The target is a sulfatase-modifying factor enzyme domain-containing protein from Actinomycetes, possibly just one domain of it.

Target sequence: MDLNELLVGHWSSVPFSYGVMEASELGLLGDGRGWSAWFNADSLCVTRLRWHCPEPGVLELREQWTVAGELGGTAGPLAFAGTEPPVWAGEVTRHRYTIGSAVPMPDADPLPAITFEEAVEFCHTFARGPREITPEEDPSHRVPPPAGR

Starting binder sequence: SIKKKRYEILEVLREIEKDGFIRNLFKVKDNDGEEKYGVTIHDKYLYIPAGFFDEYDDALKFFLN

Co-folded model of the target and the binder:
Amino acid sequence: MDLNELLVGHWSSVPFSYGVMEASELGLLGDGRGWSAWFNADSLCVTRLRWHCPEPGVLELREQWTVAGELGGTAGPLAFAGTEPPVWAGEVTRHRYTIGSAVPMPDADPLPAITFEEAVEFCHTFARGPREITPEEDPSHRVPPPAGR
Amino acid sequence: SIKKKRYEILEVLREIEKDGFIRNLFKVKDNDGEEKYGVTIHDKYLYIPAGFFDEYDDALKFFLN
């Protein structure tokens, strides 16, 4: 399983979300686990993932399951206030990417970022966050998997 | 599958700068075509989708607070 270590860590579209009503984040762990999070003012949807790079510059995301619910708190780490039952997911998507700098707003300094040719969670550009992250930073980490498989 | 309730900005109604952040009050439309109001708070690096409201006056009170 080939993992590009440059992708490991937290990524957030938040700095690039001016003018839209939502944002997304990715957590990619060094062991091939990960998650994506999509949120707006009311809602949070987290998808647990496996990831790897089938070829240079390509990120493959394998969905395991998804949980949606109400967004808790307005500041700090993403968290659920309440959840619907999680649902098994199985889509596999591939995303060509480039890593470089991107400017979030006029007059802002460039940020280290990943840019996807095809959107991940409706977002193309994600700013680099911390590289050292843990599974407990997944907002769904306390949510059990769906029943019945 | 899980459906995401997404909002599209139709119009910027108000914008103010407060405490080092820019606040916006938007007219928005949800996936079902219903018009509502949205408030965001941001600076150059931080963006907070702060609330959605059915009524302008509720959104305005939140926006100004």

None of these binders has been made or tested, and all structures and binding effects are computed predictions.

Problem: The starting binder is the first template, meaning the best design so far. What follows from changing its loop residues arginine 6 to phenylalanine and tyrosine 45 to arginine?

Solution: Predicted affinity falls sharply. Phe6 lies against target Glu22, Trp38 and Phe122 but cannot form arginine's salt bridge to Glu22. Arg45 leaves target Leu111 and only grazes Pro15. Either loss could be responsible.

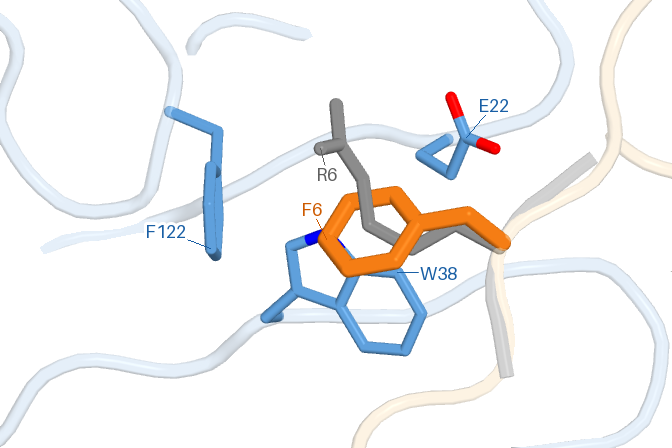
Arginine 6 to phenylalanine near target Glu22, Trp38 and Phe122, with the old side chain gray, the new one orange and target residues blue. Each close-up shows one of several predicted models, with close polar atoms joined by dashes; a bond that most other predictions lack is treated as absent in the text.

Problem: What about glutamate 34 to lysine and histidine 42 to arginine in strand 3, with isoleucine 48 to leucine in strand 4?

Solution: Predicted affinity is essentially unchanged, and the template stays. Arg42 keeps target Tyr18 but loses Met105, which suggests that the latter contact is dispensable. Binder positions 34 and 48 have little or no contact before or after.

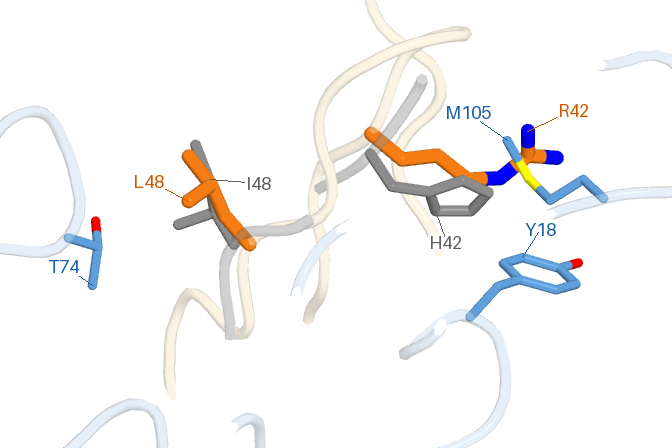
Histidine 42 to arginine and isoleucine 48 to leucine, with target Tyr18, Thr74 and Met105.

Problem: How does the binder fare with phenylalanine 26 to asparagine in strand 2 and histidine 42 to phenylalanine in strand 3?

Solution: The modelled interface improves, and this variant becomes the template. Phe42 rests on target Tyr18 and Met105 as histidine did, offering a less polar ring. Asn26 largely withdraws from target Met21, while binder Lys44 gains contact with Asp107. Neither substitution can be credited alone.

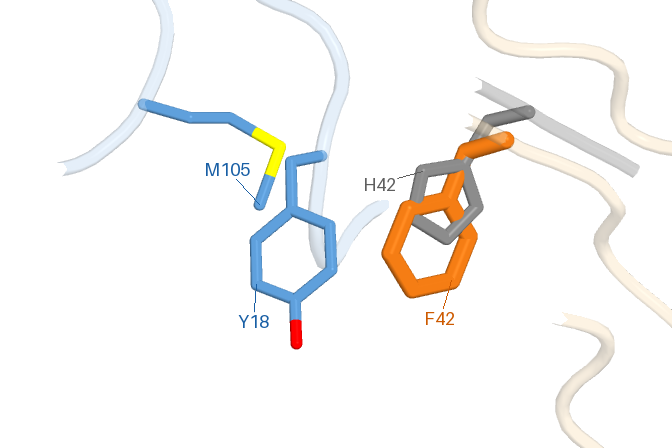
Histidine 42 to phenylalanine beside target Tyr18 and Met105.

Problem: What happens with glycine 38 to alanine in strand 3 and leucine 46 to tyrosine in a loop?

Solution: The binder is less likely to bind, by the model. Both positions still only brush the target, at Met21 and Val14 respectively. However, binder Ile9, Lys44 and Tyr45 lose contact with target Val20, Asp107 and Ala108, so the added bulk may act indirectly.

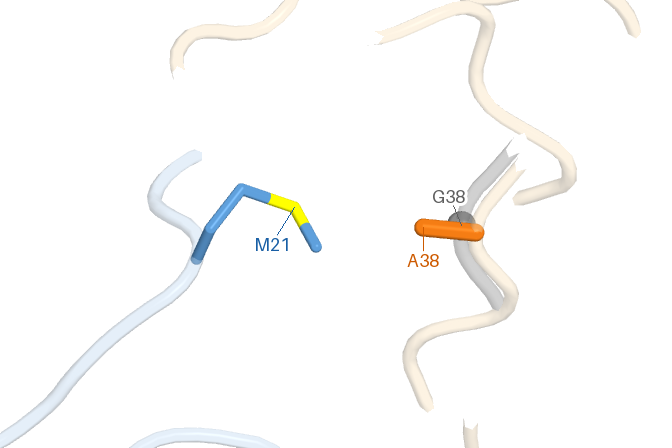
Glycine 38 to alanine near target Met21.

Problem: What is the effect of leucine 46 to valine in the loop, plus proline 49 to glutamate and alanine 50 to leucine in strand 4?

Solution: Predicted affinity decreases greatly. The model cannot place this variant reliably, so its contacts are unknown. The template's Pro49 sits against target Met21 and Asn40, where a charged side chain may fit poorly.

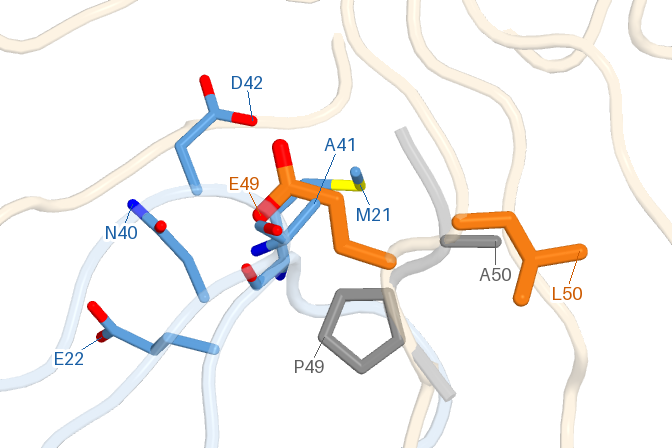
Proline 49 to glutamate and alanine 50 to leucine, laid onto the template's pose near target Met21, Glu22, Asn40, Ala41 and Asp42.

Problem: How does the binder respond to the loop substitutions lysine 4 to methionine, aspartate 43 to isoleucine and lysine 44 to tyrosine?

Solution: The modelled interface deteriorates severely. Met4 keeps target Trp38 but shifts toward Phe39, Ser43 and Leu44, and the salt bridge to Glu121 disappears. Ile43 and Tyr44 make no lasting contact, forfeiting Lys44's hydrogen bond to the backbone of target Asp107. Both lysines plausibly suit their acidic surroundings.

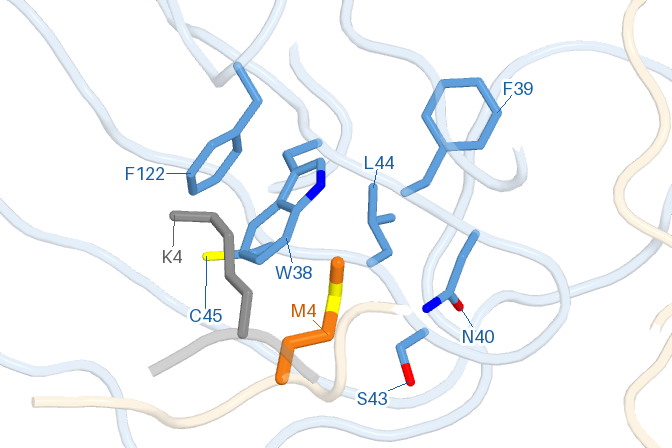
Lysine 4 to methionine among target Trp38, Phe39, Asn40, Ser43, Leu44, Cys45 and Phe122.

Problem: What comes of isoleucine 22 to threonine, asparagine 24 to glutamate and aspartate 30 to serine, all in strand 2?

Solution: Predicted affinity rises, and all three substitutions enter the template. Where Asn24 hardly reached target Tyr18, the longer Glu24 lies against it and forms a hydrogen bond. Binder Arg6 also gains target Trp38, though Lys5 loses a backbone hydrogen bond to Asn40. Positions 22 and 30 remain off the interface, making Glu24 the likeliest contributor, although it is not tested alone.

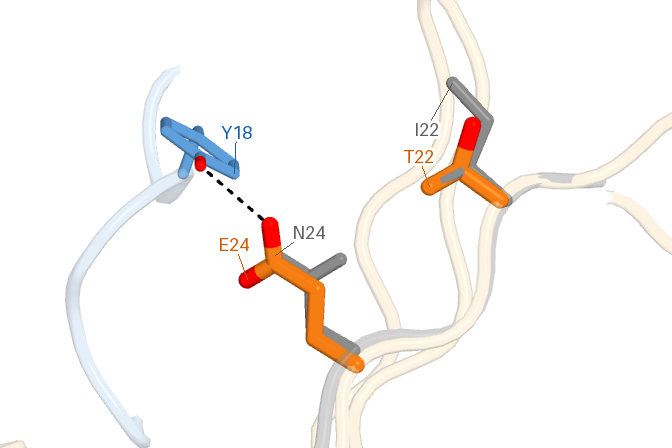
Asparagine 24 to glutamate and isoleucine 22 to threonine, with target Tyr18.

Problem: What do tyrosine 45 to aspartate in the loop and proline 49 to lysine in strand 4 do?

Solution: Predicted affinity decreases. Tyr45 lay across target Pro104, Ala108 and Leu111 and hydrogen-bonded to the backbone of Asp109, whereas the short Asp45 touches only Pro15. Lys49 abandons target Met21, Asn40 and Ala41. Charges seem poor replacements for rings on these largely nonpolar patches.

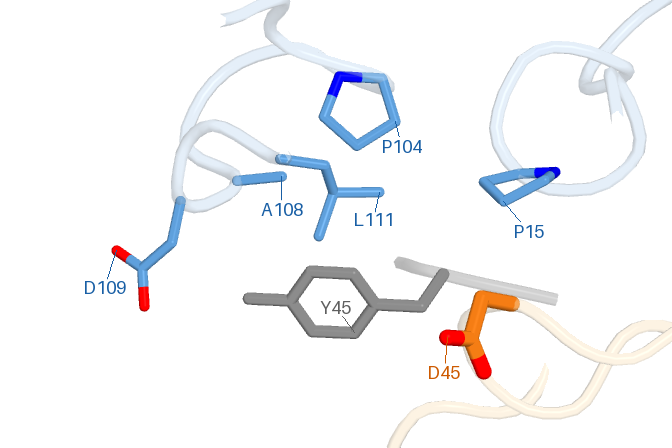
Tyrosine 45 to aspartate, with target Pro15, Pro104, Ala108, Asp109 and Leu111.

Problem: What results from isoleucine 2 to glutamine in the opening loop and glycine 51 to isoleucine in strand 4?

Solution: By the model, the binder is far less likely to bind. Polar Gln2 keeps target Ala68 and reaches Cys45, but leaves Thr66, Val67 and Val87, a surface suited to a branched hydrophobic residue. Ile51 merely skims target Ala41, and its bulk may disturb the strand.

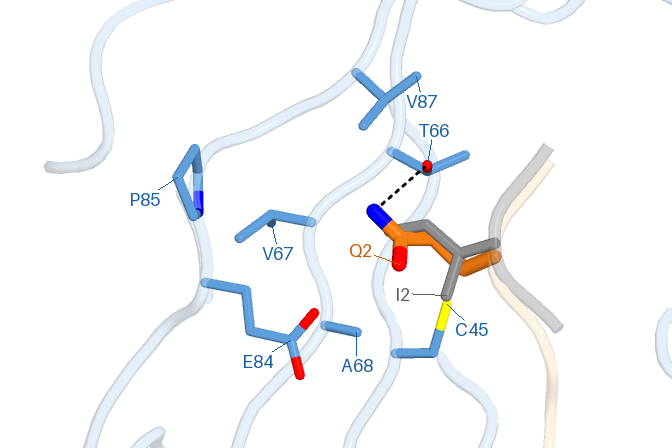
Isoleucine 2 to glutamine, with target Cys45, Thr66, Val67, Ala68, Glu84, Pro85 and Val87.

Problem: What about valine 39 to isoleucine and phenylalanine 42 to histidine in strand 3, with lysine 61 to aspartate in the helix?

Solution: Predicted affinity holds about level, and the template is kept. His42 retains target Tyr18 without Met105, while positions 39 and 61 contribute little or no contact. Binder Tyr45 and Tyr47 gain hydrogen bonds, perhaps offsetting the one Glu24 loses. Phenylalanine at 42 therefore appears inessential.

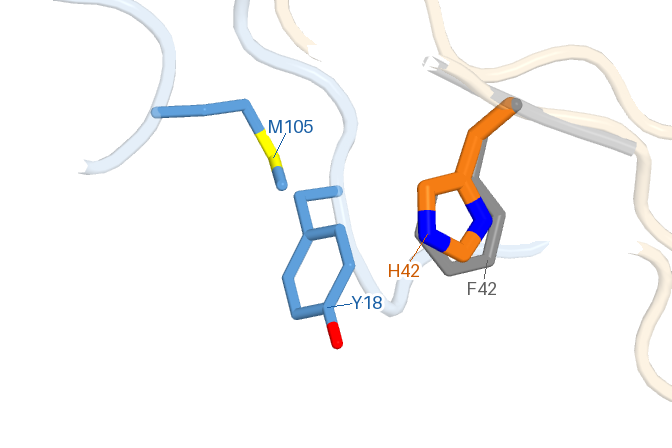
Phenylalanine 42 to histidine beside target Tyr18 and Met105.

Problem: How do glutamate 24 to lysine in strand 2 and proline 49 to asparagine in strand 4 affect the design?

Solution: The modelled interface deteriorates. Lys24 still hydrogen-bonds to target Tyr18 but no longer lies against it. Asn49, like lysine there, leaves target Met21, Asn40 and Ala41 and just brushes Thr74. Proline's compact ring may matter more than avoiding a charge.

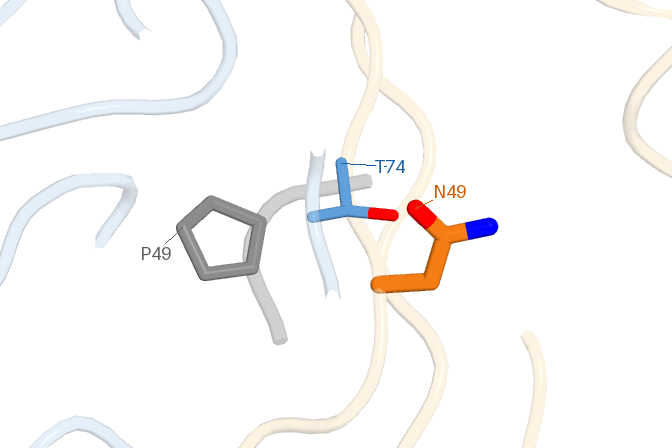
Proline 49 to asparagine near target Thr74, with the template laid onto the new pose.

Problem: What follows from lysine 4 to histidine and arginine 6 to lysine in the opening loop, with tyrosine 7 to asparagine in strand 1?

Solution: There is a steep fall in predicted affinity. His4 preserves the packing against target Trp38, Cys45 and Phe122 but loses the Glu121 salt bridge. Lys6, though still positive, trades the Glu22 salt bridge for a hydrogen bond to the backbone of target Phe122. Asn7 adds hydrogen bonds to target Met21 and Glu22, apparently too little to compensate.

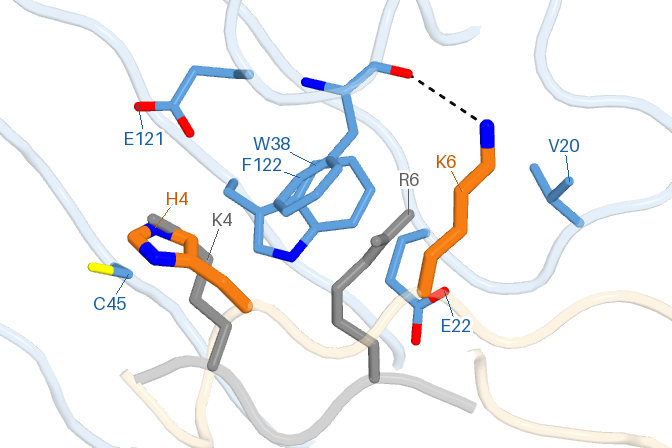
Lysine 4 to histidine and arginine 6 to lysine, with target Val20, Glu22, Trp38, Cys45, Glu121 and Phe122.

Problem: How does the binder fare with arginine 6 to tyrosine in the loop and asparagine 26 to aspartate in strand 2?

Solution: Predicted affinity decreases markedly. Tyr6 touches target Glu22 and Trp38, but the salt bridge and the Phe122 contact are gone. Asp26 stays at the fringe of target Met21. Phenylalanine, lysine and tyrosine at position 6 all lose that bridge, suggesting a need for arginine's reach and charged tip.

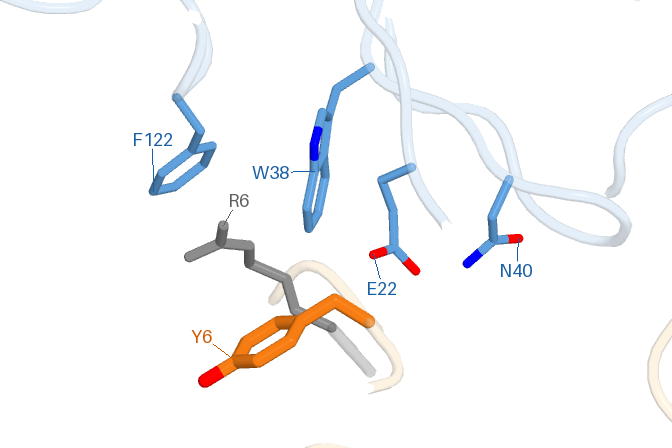
Arginine 6 to tyrosine, with target Glu22, Trp38, Asn40 and Phe122.

Problem: What happens with phenylalanine 42 to leucine in strand 3, lysine 44 to isoleucine in the loop and phenylalanine 52 to lysine in strand 4?

Solution: The model makes binding much less likely. Lys52 gains a salt bridge to target Asp42 but gives up phenylalanine's broad contact with Met21, Asn40 and Ala41, probably a poor exchange. Leu42 keeps only target Tyr18, and Ile44 keeps Ala108 while losing Asp107.

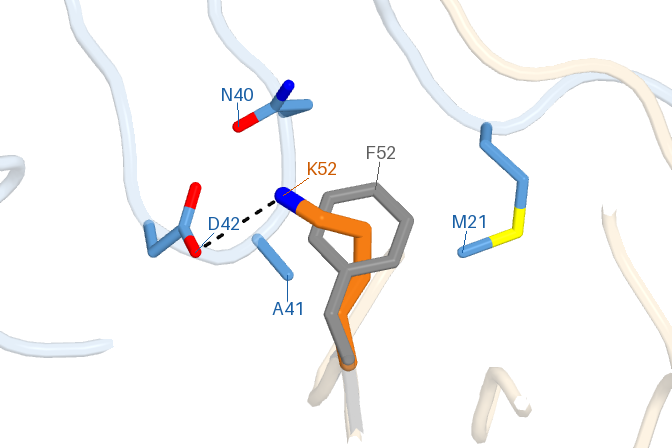
Phenylalanine 52 to lysine, with target Met21, Asn40, Ala41 and Asp42.

Problem: What is the effect of the loop substitutions tyrosine 45 to phenylalanine and leucine 46 to valine?

Solution: Predicted affinity falls. Phe45 lacks only a hydroxyl, yet it loses both the hydrogen bond to target Asp109 and the packing against Pro104, Ala108 and Leu111. The hydroxyl may hold the ring in place. Val46, like leucine, scarcely meets target Val14.

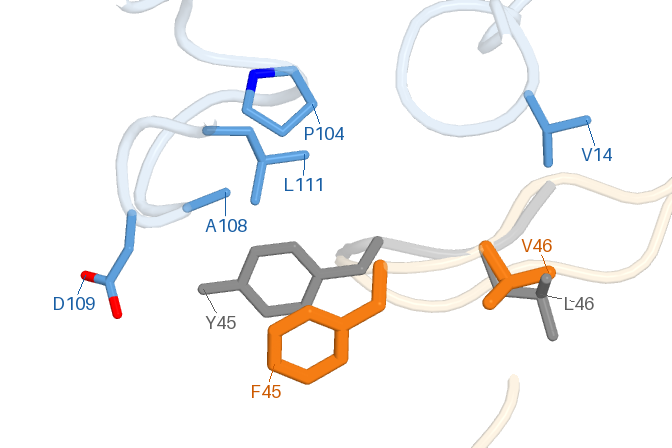
Tyrosine 45 to phenylalanine and leucine 46 to valine, with target Val14, Pro104, Ala108, Asp109 and Leu111.

Problem: What comes of glutamate 24 to glutamine in strand 2 and leucine 46 to proline in the loop?

Solution: The modelled interface deteriorates. Gln24 keeps the hydrogen bond to target Tyr18 but not the packing. Pro46 remains marginal, yet nearby binder Lys44 releases target Asp107 and Ala108, possibly because proline reshapes the loop.

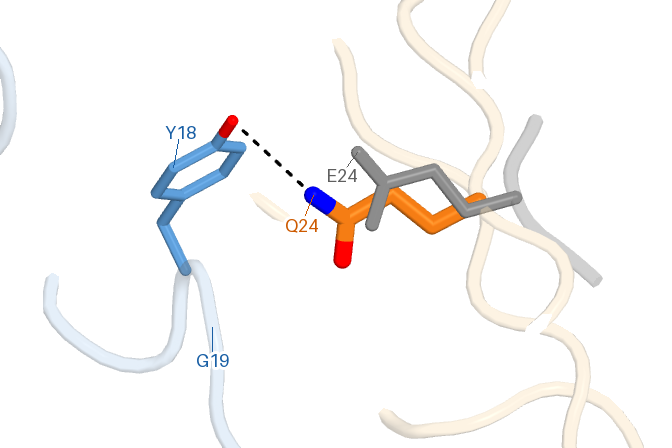
Glutamate 24 to glutamine near target Tyr18 and Gly19.

Problem: What do the loop substitutions isoleucine 2 to alanine and lysine 44 to isoleucine do?

Solution: Predicted affinity decreases. Ala2 seems too small to reach target Thr66, Val67, Ala68 and Val87. Ile44 still touches target Ala108, but its hydrocarbon side chain cannot hydrogen-bond to the backbone of Asp107.

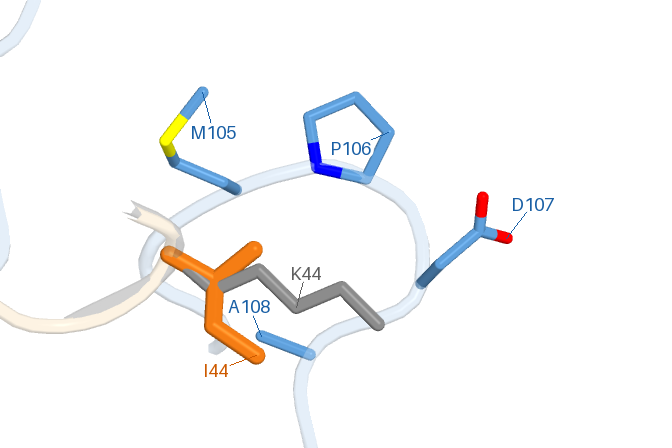
Lysine 44 to isoleucine, with target Met105, Pro106, Asp107 and Ala108.

The best design overall carries isoleucine 22 to threonine, asparagine 24 to glutamate, phenylalanine 26 to asparagine, aspartate 30 to serine and histidine 42 to phenylalanine. Its interface is modelled with confidence, and by the model it is far more likely to bind than the starting binder.

Final sequence: SIKKKRYEILEVLREIEKDGFTRELNKVKSNDGEEKYGVTIFDKYLYIPAGFFDEYDDALKFFLN

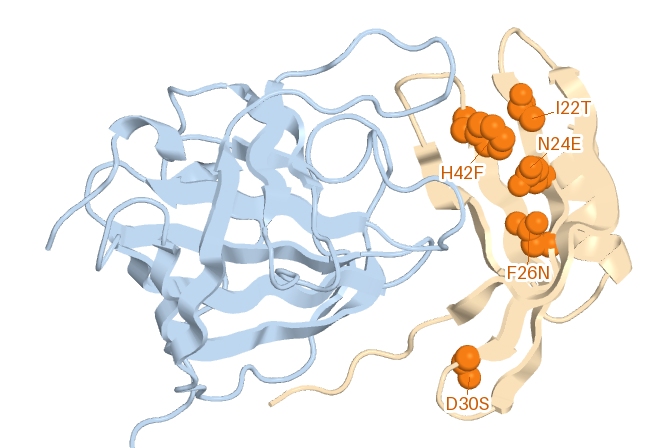
The final complex, with the target pale blue, the binder pale orange and side chains that differ from the start as orange spheres.

Every trial combines substitutions, so preferences at single positions are inferences. The predictions favor a largely nonpolar cover around target Met21, supplied by binder Tyr7, Ile9, Val28, Thr40, Pro49 and Phe52, with Tyr47 hydrogen-bonding to the backbone of target Val20. At the binder's N-terminus, they favor hydrophobic Ile2 against target Val67 and Val87, and long, positive Lys4 and Arg6 paired with target Glu121 and Glu22.

They also favor binder Glu24 against target Tyr18, and Lys44 and Tyr45 hydrogen-bonding to the target backbone at Asp107 and Asp109. Position 42 is more tolerant, accepting phenylalanine, histidine or arginine. The predictions argue against giving up the Lys4 and Arg6 salt bridges, removing the Tyr45 hydroxyl, shrinking Ile2, or putting polar or charged side chains at binder positions 2, 49 and 52.